The target is a MaoC-like domain-containing protein from Myxococcota; the sequence shown may be one domain of it.

Target sequence: MPIPDDFEQESLYAPSQWYVHDVLEIDRDGDRVVALIDTNRIGELVEAQRPWPGHEPHLPGAVAIQVTGTLGNLHALYVLGLKASEGWVGYGTHVRDARFRKMGRIGPPIHATLTATRKRQMQGVWFVNYRFVFEQDGEPVYESEQTAAWRRHPGAAS

Starting minibinder, 72 residues, the first baseline: SALPGYRIDIRFHEPAEQPAQVAAFAIVVELWTGEAADSARNLTIRRDGGDLHLDFTLEDGIRVEVDVERES

Here is the predicted structure of the unmutated complex.
């Protein structure tokens, strides 16, 4: 499935910062988002990798972290209904237990999964706990638990 | 990446937007590989056996604490 058209309108960052090239699943009841990273479409962060011995083309760690943000934004918009046009912004508070299980390779796609394991709204702020698992060829390459706060900023056009 | 077999915990002292989260992670990777981390201000590095504790401030003023530990 292509990325939904209104995500470009409501995402916190431009498409060049998503590093997600397809959305495979949005499960509102399960708080689950599955997206695809086309490792051949990452662009400059891979193209700039110098071909020294032991430095094979690979998924940059920075891209993995950026994708957790894109997945969080997809969940916020399509599961929680939080729109940037209404002033909603997400902030990270913790990255816990982040592990790079294997080096992500360029070529095969990566399936990046977010599950919101806890979500609660207090005083107008959404607090969300996430579990991230990125897999390539059926093997995990990145895992983490992360927490975020989503706050609405007054003065957004409404 | 240079960190297989380790787990990383990052605590932001203030809520951090996505670029700050990416910057913090980039600093951890640079320091782990022995490179200079020019964007880390007020950097404290403490080693405890094979584990690493970092305390630094991002260019936007957010203080960050990081633990890098061998997987259990």
């Amino acid at each position: 499935m292509p990325i939904p058209d209104d995500f470009e309108q409501e995402s916190l960052y431009a498409p060049s910062q998503w590093y997600v090239h397809d959305v495979l699943e949005i499960d509102r009841d399960g708080d689950r988002v599955v997206a695809l990273i086309d490792t051949n479409r990452i662009g400059e962060l891979v193209e700039a990798q110098r071909p020294w011995p032991g430095h094979e083309p690979h998924l940059p760690g920075a891209v993995a972290i950026q994708v957790t943000g894109t997945l969080g934004n997809l969940h916020a918009l399509y599961v929680l209904g939080l729109k940037a046009s209404e002033g909603w912004v997400g902030y990270g508070t913790h990255v816990r237990d982040a592990r790079f299980r294997k080096m992500g390779r360029i070529g095969p796609p990566i399936h990046a999964t977010l599950t919101a394991t806890r979500k609660r709204q207090m005083q107008g702020v959404w607090f969300v706990n996430y579990r991230f698992v990125f897999e390539q060829d059926g093997e995990p390459v990145y895992e983490s638990e992360q927490t975020a706060a989503w706050r609405r900023h007054p003065g957004a056009a409404s | 990446s240079a960190l297989p077999g380790y787990r990383i915990d990052i605590r932001f002292h203030e809520p951090a937007e996505q670029p700050a989260q990416v910057a913090a992670f980039a600093i951890v990777v640079e320091l782990w590989t022995g490179e200079a981390a020019d964007s880390a201000r007020n950097l404290t590095i403490r080693r405890d056996g094979g584990d690493l504790h970092l305390d630094f401030t991002l260019e936007d003023g957010i203080r960050v604490e990081v633990d890098v530990e061998r997987e259990s």

Nothing here is measured: the structures are computer models, and each effect on binding is a computed judgement, drawn from how a structure prediction model rated the interface.

Would Pro4Arg, in the binder's N-terminal loop, tighten or loosen the grip on the target?

Prediction: Tighten it. This design becomes the baseline. Pro4 only grazes the target's Phe100 and Arg101, while Arg4 lies firmly against Arg101. Elsewhere, the binder's Gln18 loses a side-chain hydrogen bond to the backbone of the target's Gln66. The likely gain is reach: arginine is much longer than proline, and the extra contact seems to outweigh having two positive charges nearby.

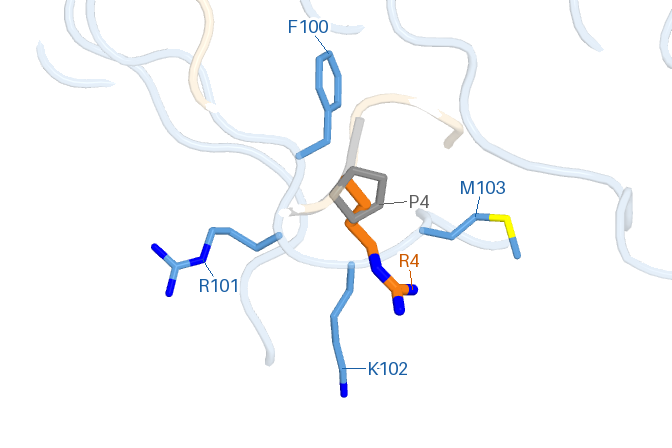
Close-up of Pro4Arg with the target's Phe100, Arg101, Lys102 and Met103; the old side chain is gray, the new one orange and the target's residues blue. Throughout, dashed lines are the polar contacts of just the one model drawn; the text goes by what most predictions agree on, which may be fewer bonds.

Predict the consequence of Leu3Pro plus Val22Met for target engagement. The first is in the N-terminal loop, the second on helix 1.

Prediction: Much weaker engagement. The baseline stays. In it, Leu3 rests on the target's Phe100 and Val22 on the target's Gln66. With both replacements, the model no longer places the binder reliably, so there are no new contacts to interpret. The drop is large, but the pair can't be separated, and either replacement could be responsible.

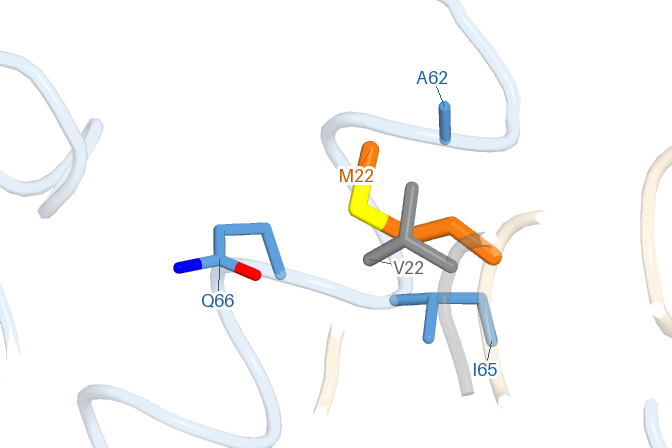
Close-up of Val22Met with the target's Ala62, Ile65 and Gln66.

Quick question: do Ile8Val and Arg11Asn, both on strand 1, make the binder bind the target better?

Prediction: No, it binds worse. The baseline stays. Val8 keeps the backbone hydrogen bonds to the target's Asp97 and Ala98 but loses Ile8's contact with Phe100. Asn11 still lies against the target's His94 and even adds a hydrogen bond to it. The smaller valine, with less nonpolar surface to offer Phe100, is a plausible cause, though the two replacements were not tested apart.

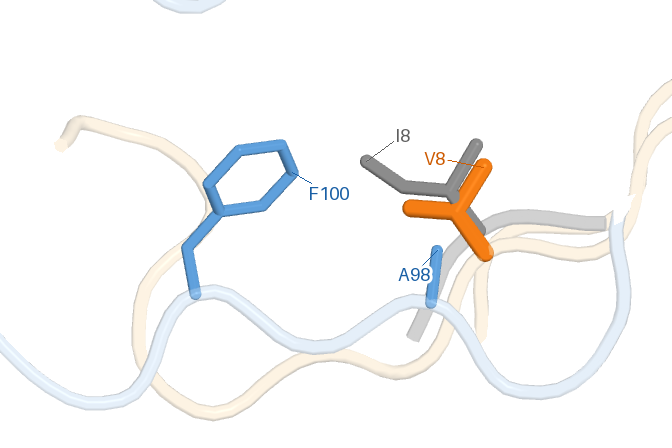
Close-up of Ile8Val with the target's Ala98 and Phe100.

Would Gln21Leu and Phe25Tyr, both on helix 1, tighten or loosen the grip?

Prediction: Tighten it. This design is the new baseline. The contacts change little. Tyr25 sits against the same target residues as Phe25 did: Gly61, Ala62, Ile65 and Phe100. Leu21, like Gln21, makes only light contact, now with Ile65, Gly92, Val95 and Gln146. Nonpolar leucine may suit Ile65 and Val95 better than polar glutamine, but the credit can't be divided between the two replacements.

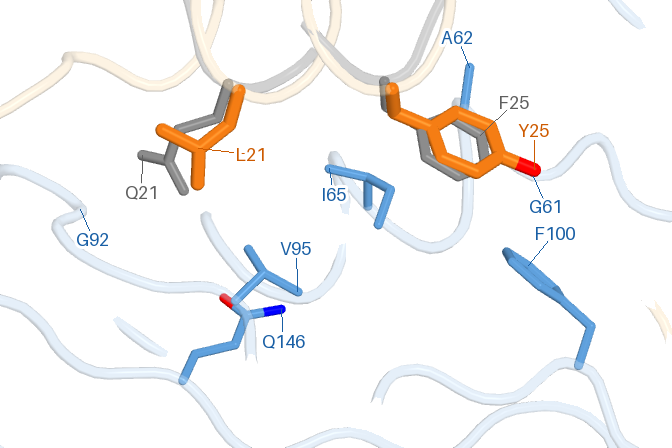
Close-up of Phe25Tyr and Gln21Leu with the target's Gly61, Ala62, Ile65, Gly92, Val95, Phe100 and Gln146.

Predict the consequence of Pro19Arg plus Glu30Gln, both on helix 1, for target engagement.

Prediction: Stronger engagement. This design becomes the baseline. Arg19 keeps Pro19's contact with the target's Tyr13 and adds a backbone hydrogen bond to it, while Gln18 gives up its own backbone bond to Tyr13. Gln18 also gains a hydrogen bond to the target's Thr68, and Leu21 now presses on Val95. Position 30 has no lasting contact with the target before or after. A proline backbone is poorer at hydrogen bonding than arginine's, which may help explain the gain, though the pair was tested only together.

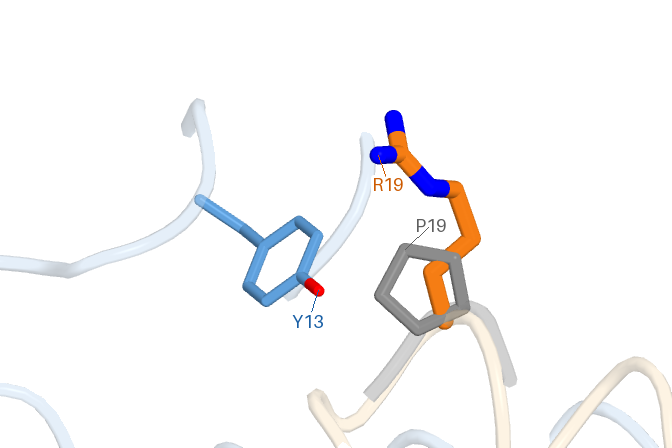
Close-up of Pro19Arg with the target's Tyr13.

Quick question: do Tyr6His, on strand 1, and Trp32Ala, on helix 1, improve binding?

Prediction: No, binding stays about the same. The baseline stays. His6 brushes the target's Ala98 and Arg99 just as lightly as Tyr6 did, and position 32 is clear of the target either way. Arg19 loses its packing against Tyr13, and Glu71 its packing against Arg99, with no clear predicted cost. Replacements that hardly meet the target would be expected to matter little.

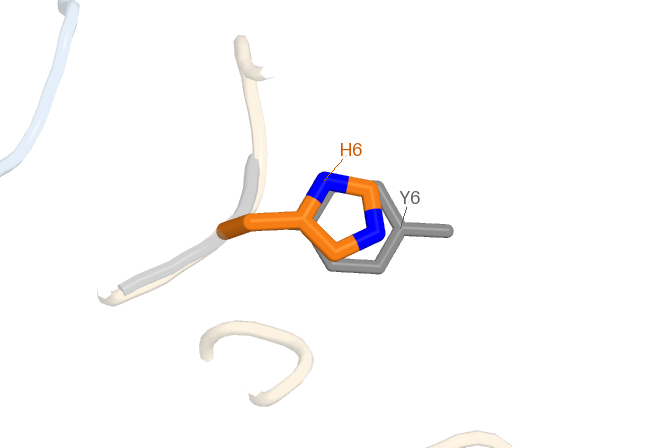
Close-up of Tyr6His, with no target residue near enough to be drawn.

Would Glu17Arg and Glu71Phe, both in loops, tighten or loosen the grip?

Prediction: Loosen it. The baseline stays. Phe71 still lies against the target's Arg99, but Glu71's salt bridges to Arg99 and Arg101 are gone. Arg17 keeps the contact with Tyr91. Losing a negative charge beside two arginines is the likeliest reason, though the reversed charge at position 17 could contribute.

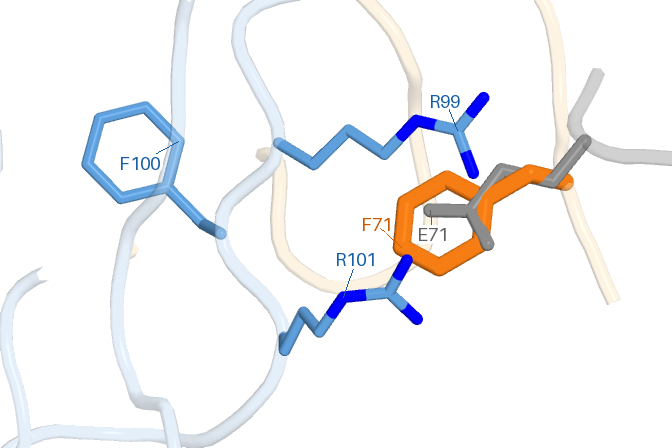
Close-up of Glu71Phe with the target's Arg99, Phe100 and Arg101.

Predict the consequence of Leu21Ala plus Trp32Arg, both on helix 1, for target engagement.

Prediction: Probably no change. The baseline stays. Ala21 gives up Leu21's contact with the target's Val95 and only skims Ile65; position 32 remains away from the target. Meanwhile Leu3 gains contact with Phe100 and Ile8 with Ala98, while Glu71 loses its packing on Arg99. Small gains may offset small losses here.

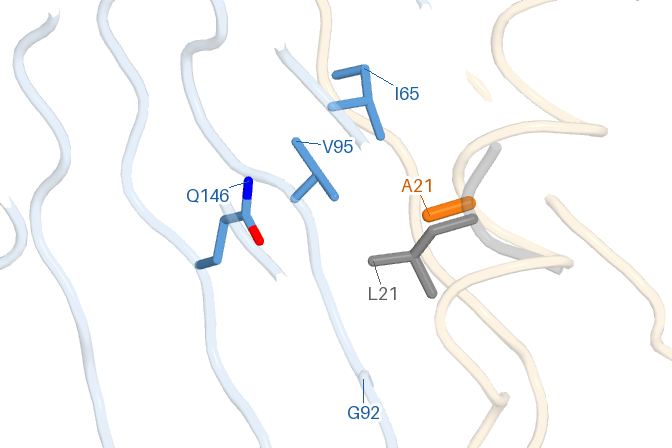
Close-up of Leu21Ala with the target's Ile65, Gly92, Val95 and Gln146.

Quick question: do Gly5Gln, in the N-terminal loop, and Arg19Lys, on helix 1, make the binder bind better?

Prediction: No, it binds worse. The baseline stays. Lys19 keeps the backbone hydrogen bond to the target's Tyr13 but not the side-chain packing, and Gln5 loses Gly5's faint touch on Phe100. These losses don't fully explain the result: the same Tyr13 packing disappears in the Tyr6His and Trp32Ala design at no clear predicted cost.

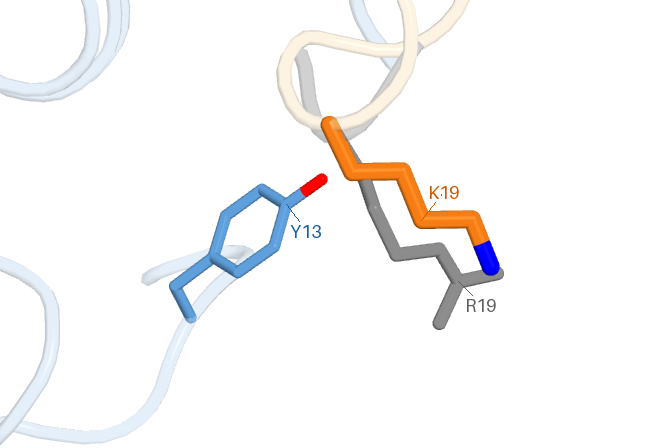
Close-up of Arg19Lys with the target's Tyr13.

Would Glu17Ser and Asp60Ser, both in loops, tighten or loosen the grip?

Prediction: Neither, likely. The baseline stays. Glu17 lies against the target's Tyr91, whereas the shorter Ser17 makes only faint contact with Tyr13 and Tyr91. Position 60 is away from the target throughout. Glu17's contact seems to contribute little.

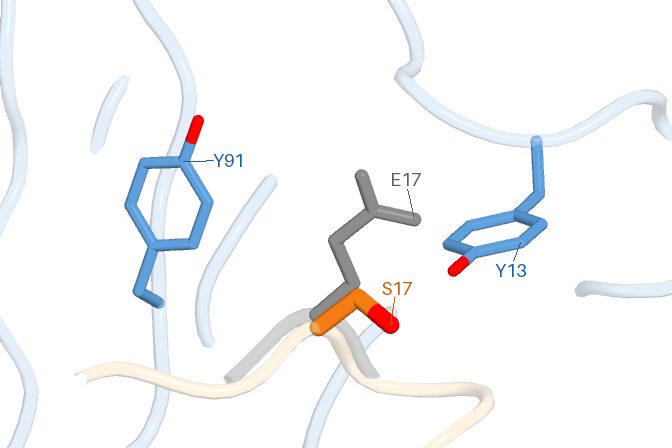
Close-up of Glu17Ser with the target's Tyr13 and Tyr91.

Predict the consequence of Ser39Gly, in a loop, plus Ile45Met, on strand 2, for target engagement.

Prediction: Probably no change. The baseline stays. Neither position has a lasting contact with the target, before or after, so a neutral result is unsurprising.

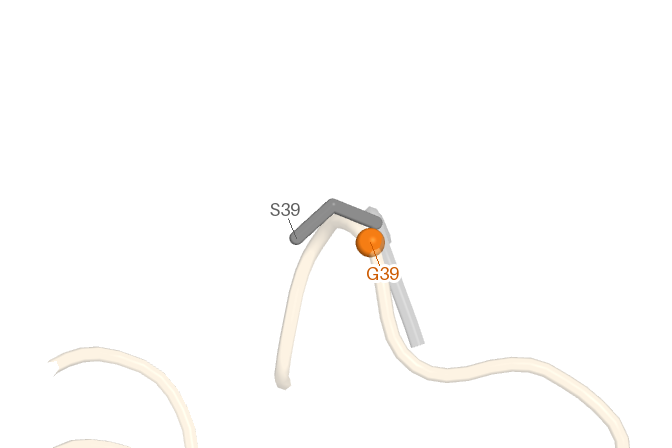
Close-up of Ser39Gly, with no target residue near enough to be drawn.

Quick question: does Ser1Thr, at the very start of the binder, improve binding?

Prediction: No, binding stays about the same. The baseline stays. Ser1 rests on the target's Phe100, and Thr1 only grazes it. Gln18's hydrogen bond to Thr68 and Arg19's packing on Tyr13 also go. Serine and threonine are both small and polar, which fits a neutral call, but the contacts alone would have suggested a loss.

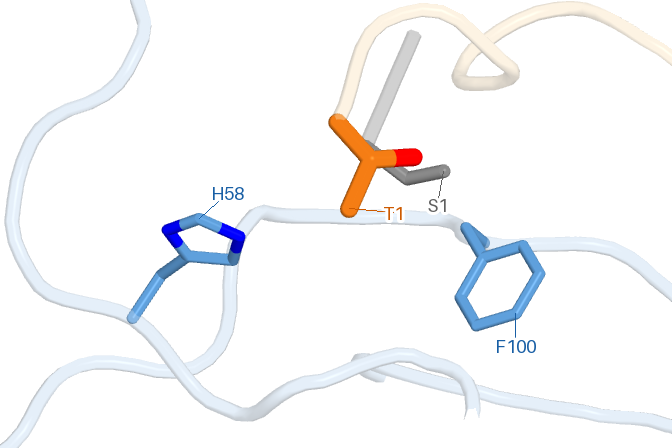
Close-up of Ser1Thr with the target's His58 and Phe100.

Would Tyr6His, on strand 1, and Ala36Glu, in a loop, tighten or loosen the grip?

Prediction: Neither, likely. The baseline stays. His6 again touches the target's Ala98 and Arg99 as faintly as Tyr6 does, and position 36 doesn't engage the target. Leu21 picks up contact with Ile65, without a clear predicted benefit.

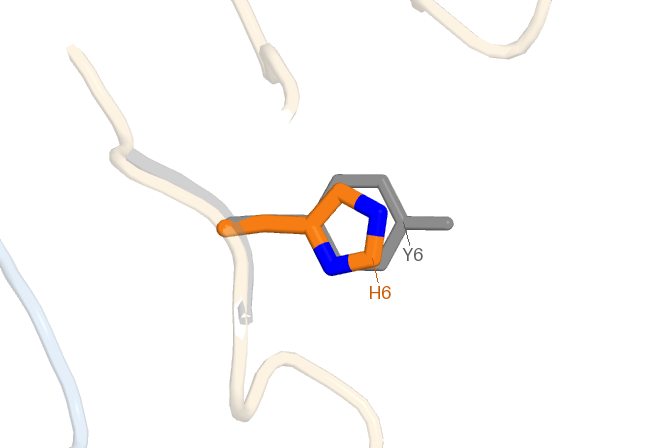
Close-up of Tyr6His in this design, with no target residue near enough to be drawn.

Predict the consequence of Val29Thr plus Trp32Ala, both on helix 1, for target engagement.

Prediction: Probably no change. The baseline stays. Both positions are away from the target. Around them, Leu3 gains contact with Phe100 and Gln18 with Gln66, while Leu21 loses Val95 and Glu71 loses its packing on Arg99. These shifts show no clear net effect.

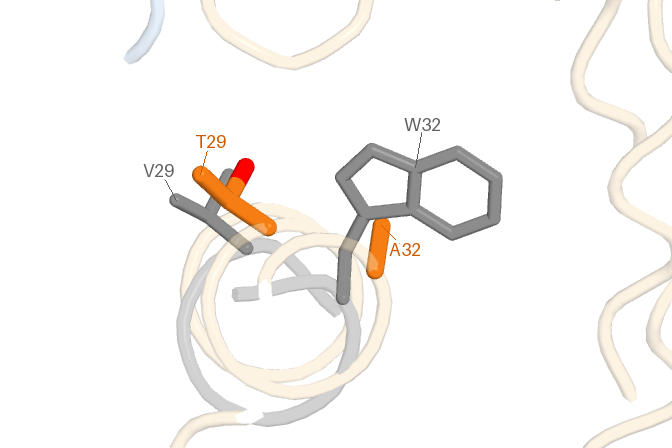
Close-up of Val29Thr and Trp32Ala, with no target residue near enough to be drawn.

Quick question: does Ile45Met alone, on strand 2, make the binder bind better?

Prediction: No, binding stays about the same. The baseline stays. Position 45 doesn't meet the target with either side chain. Arg19's packing on Tyr13 is lost, again without a clear predicted penalty.

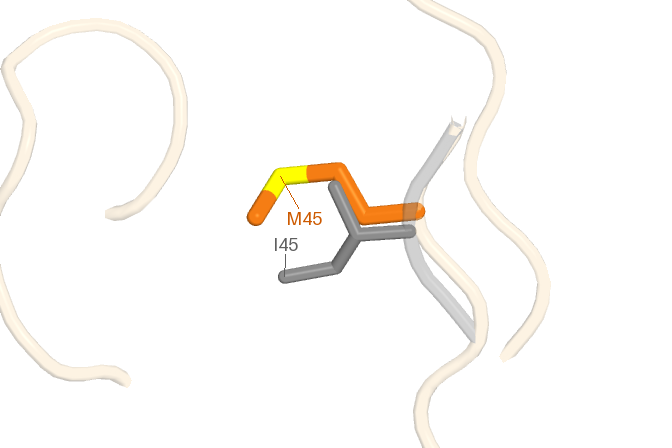
Close-up of Ile45Met, with no target residue near enough to be drawn.

Would Glu17Ser alone, in the loop before helix 1, tighten or loosen the grip?

Prediction: Neither, likely. The baseline stays. Ser17 again has only a faint touch on the target's Tyr13 and Tyr91 in place of Glu17's fuller contact with Tyr91. Leu21 gains Ile65 and Arg19 loses its packing on Tyr13. With no partner replacement, this supports the view that Glu17 is dispensable.

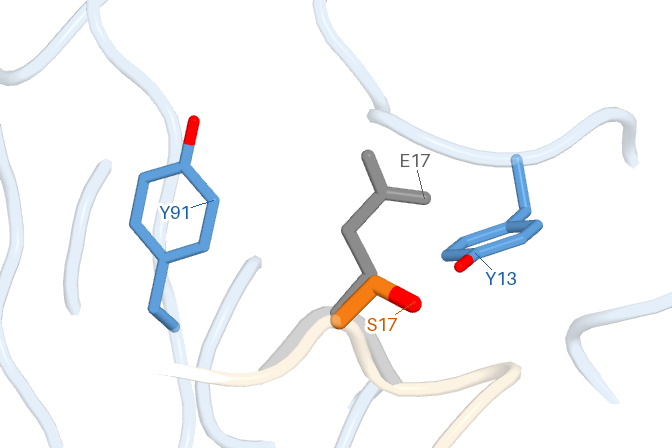
Close-up of Glu17Ser, made alone, with the target's Tyr13 and Tyr91.

The overall best is the design with Pro4Arg, Gln21Leu, Phe25Tyr, Pro19Arg and Glu30Gln, predicted to bind far better than the starting binder: SALRGYRIDIRFHEPAEQRALVAAYAIVVQLWTGEAADSARNLTIRRDGGDLHLDFTLEDGIRVEVDVERES

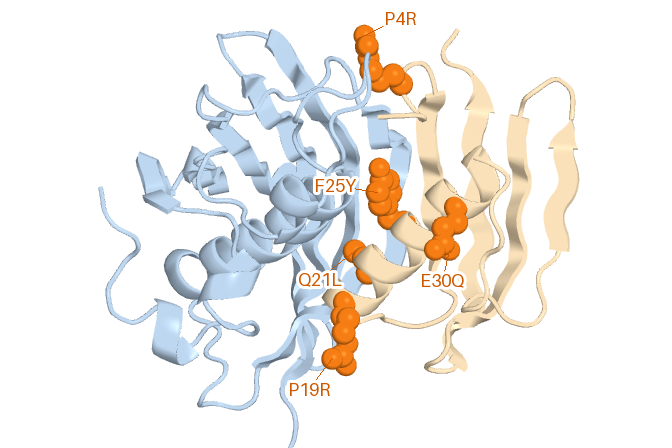
The whole final complex, with the target pale blue, the binder pale orange and the side chains that differ from the start shown as orange spheres.

What does this target want from a binder? The predictions favor a strand whose backbone pairs with the target's edge from Thr93 to Ala98, as binder residues 8, 10 and 12 do. Position 8 seems to want a bulky nonpolar side chain such as isoleucine, near Phe100, though valine was tested only alongside Arg11Asn.

Position 4 gives the clearest gain, because Pro4Arg was made alone: a long side chain that can reach Phe100 to Lys102. On helix 1, an aromatic residue at 25 fills the patch around Ile65 and Phe100. Arginine at 19 and leucine at 21 belong to improved pairs, so their own shares are unknown, and alanine at 21 looks neutral. At position 71, a negative charge suits Arg99 and Arg101.

The predictions advise against combining proline at 3 with methionine at 22, and against giving up the acid at 71, with the caution that each was tested in a pair. Positions 1, 6 and 17 tolerate the modest changes tried, as do 29, 32, 36, 39, 45 and 60, which lie away from the target.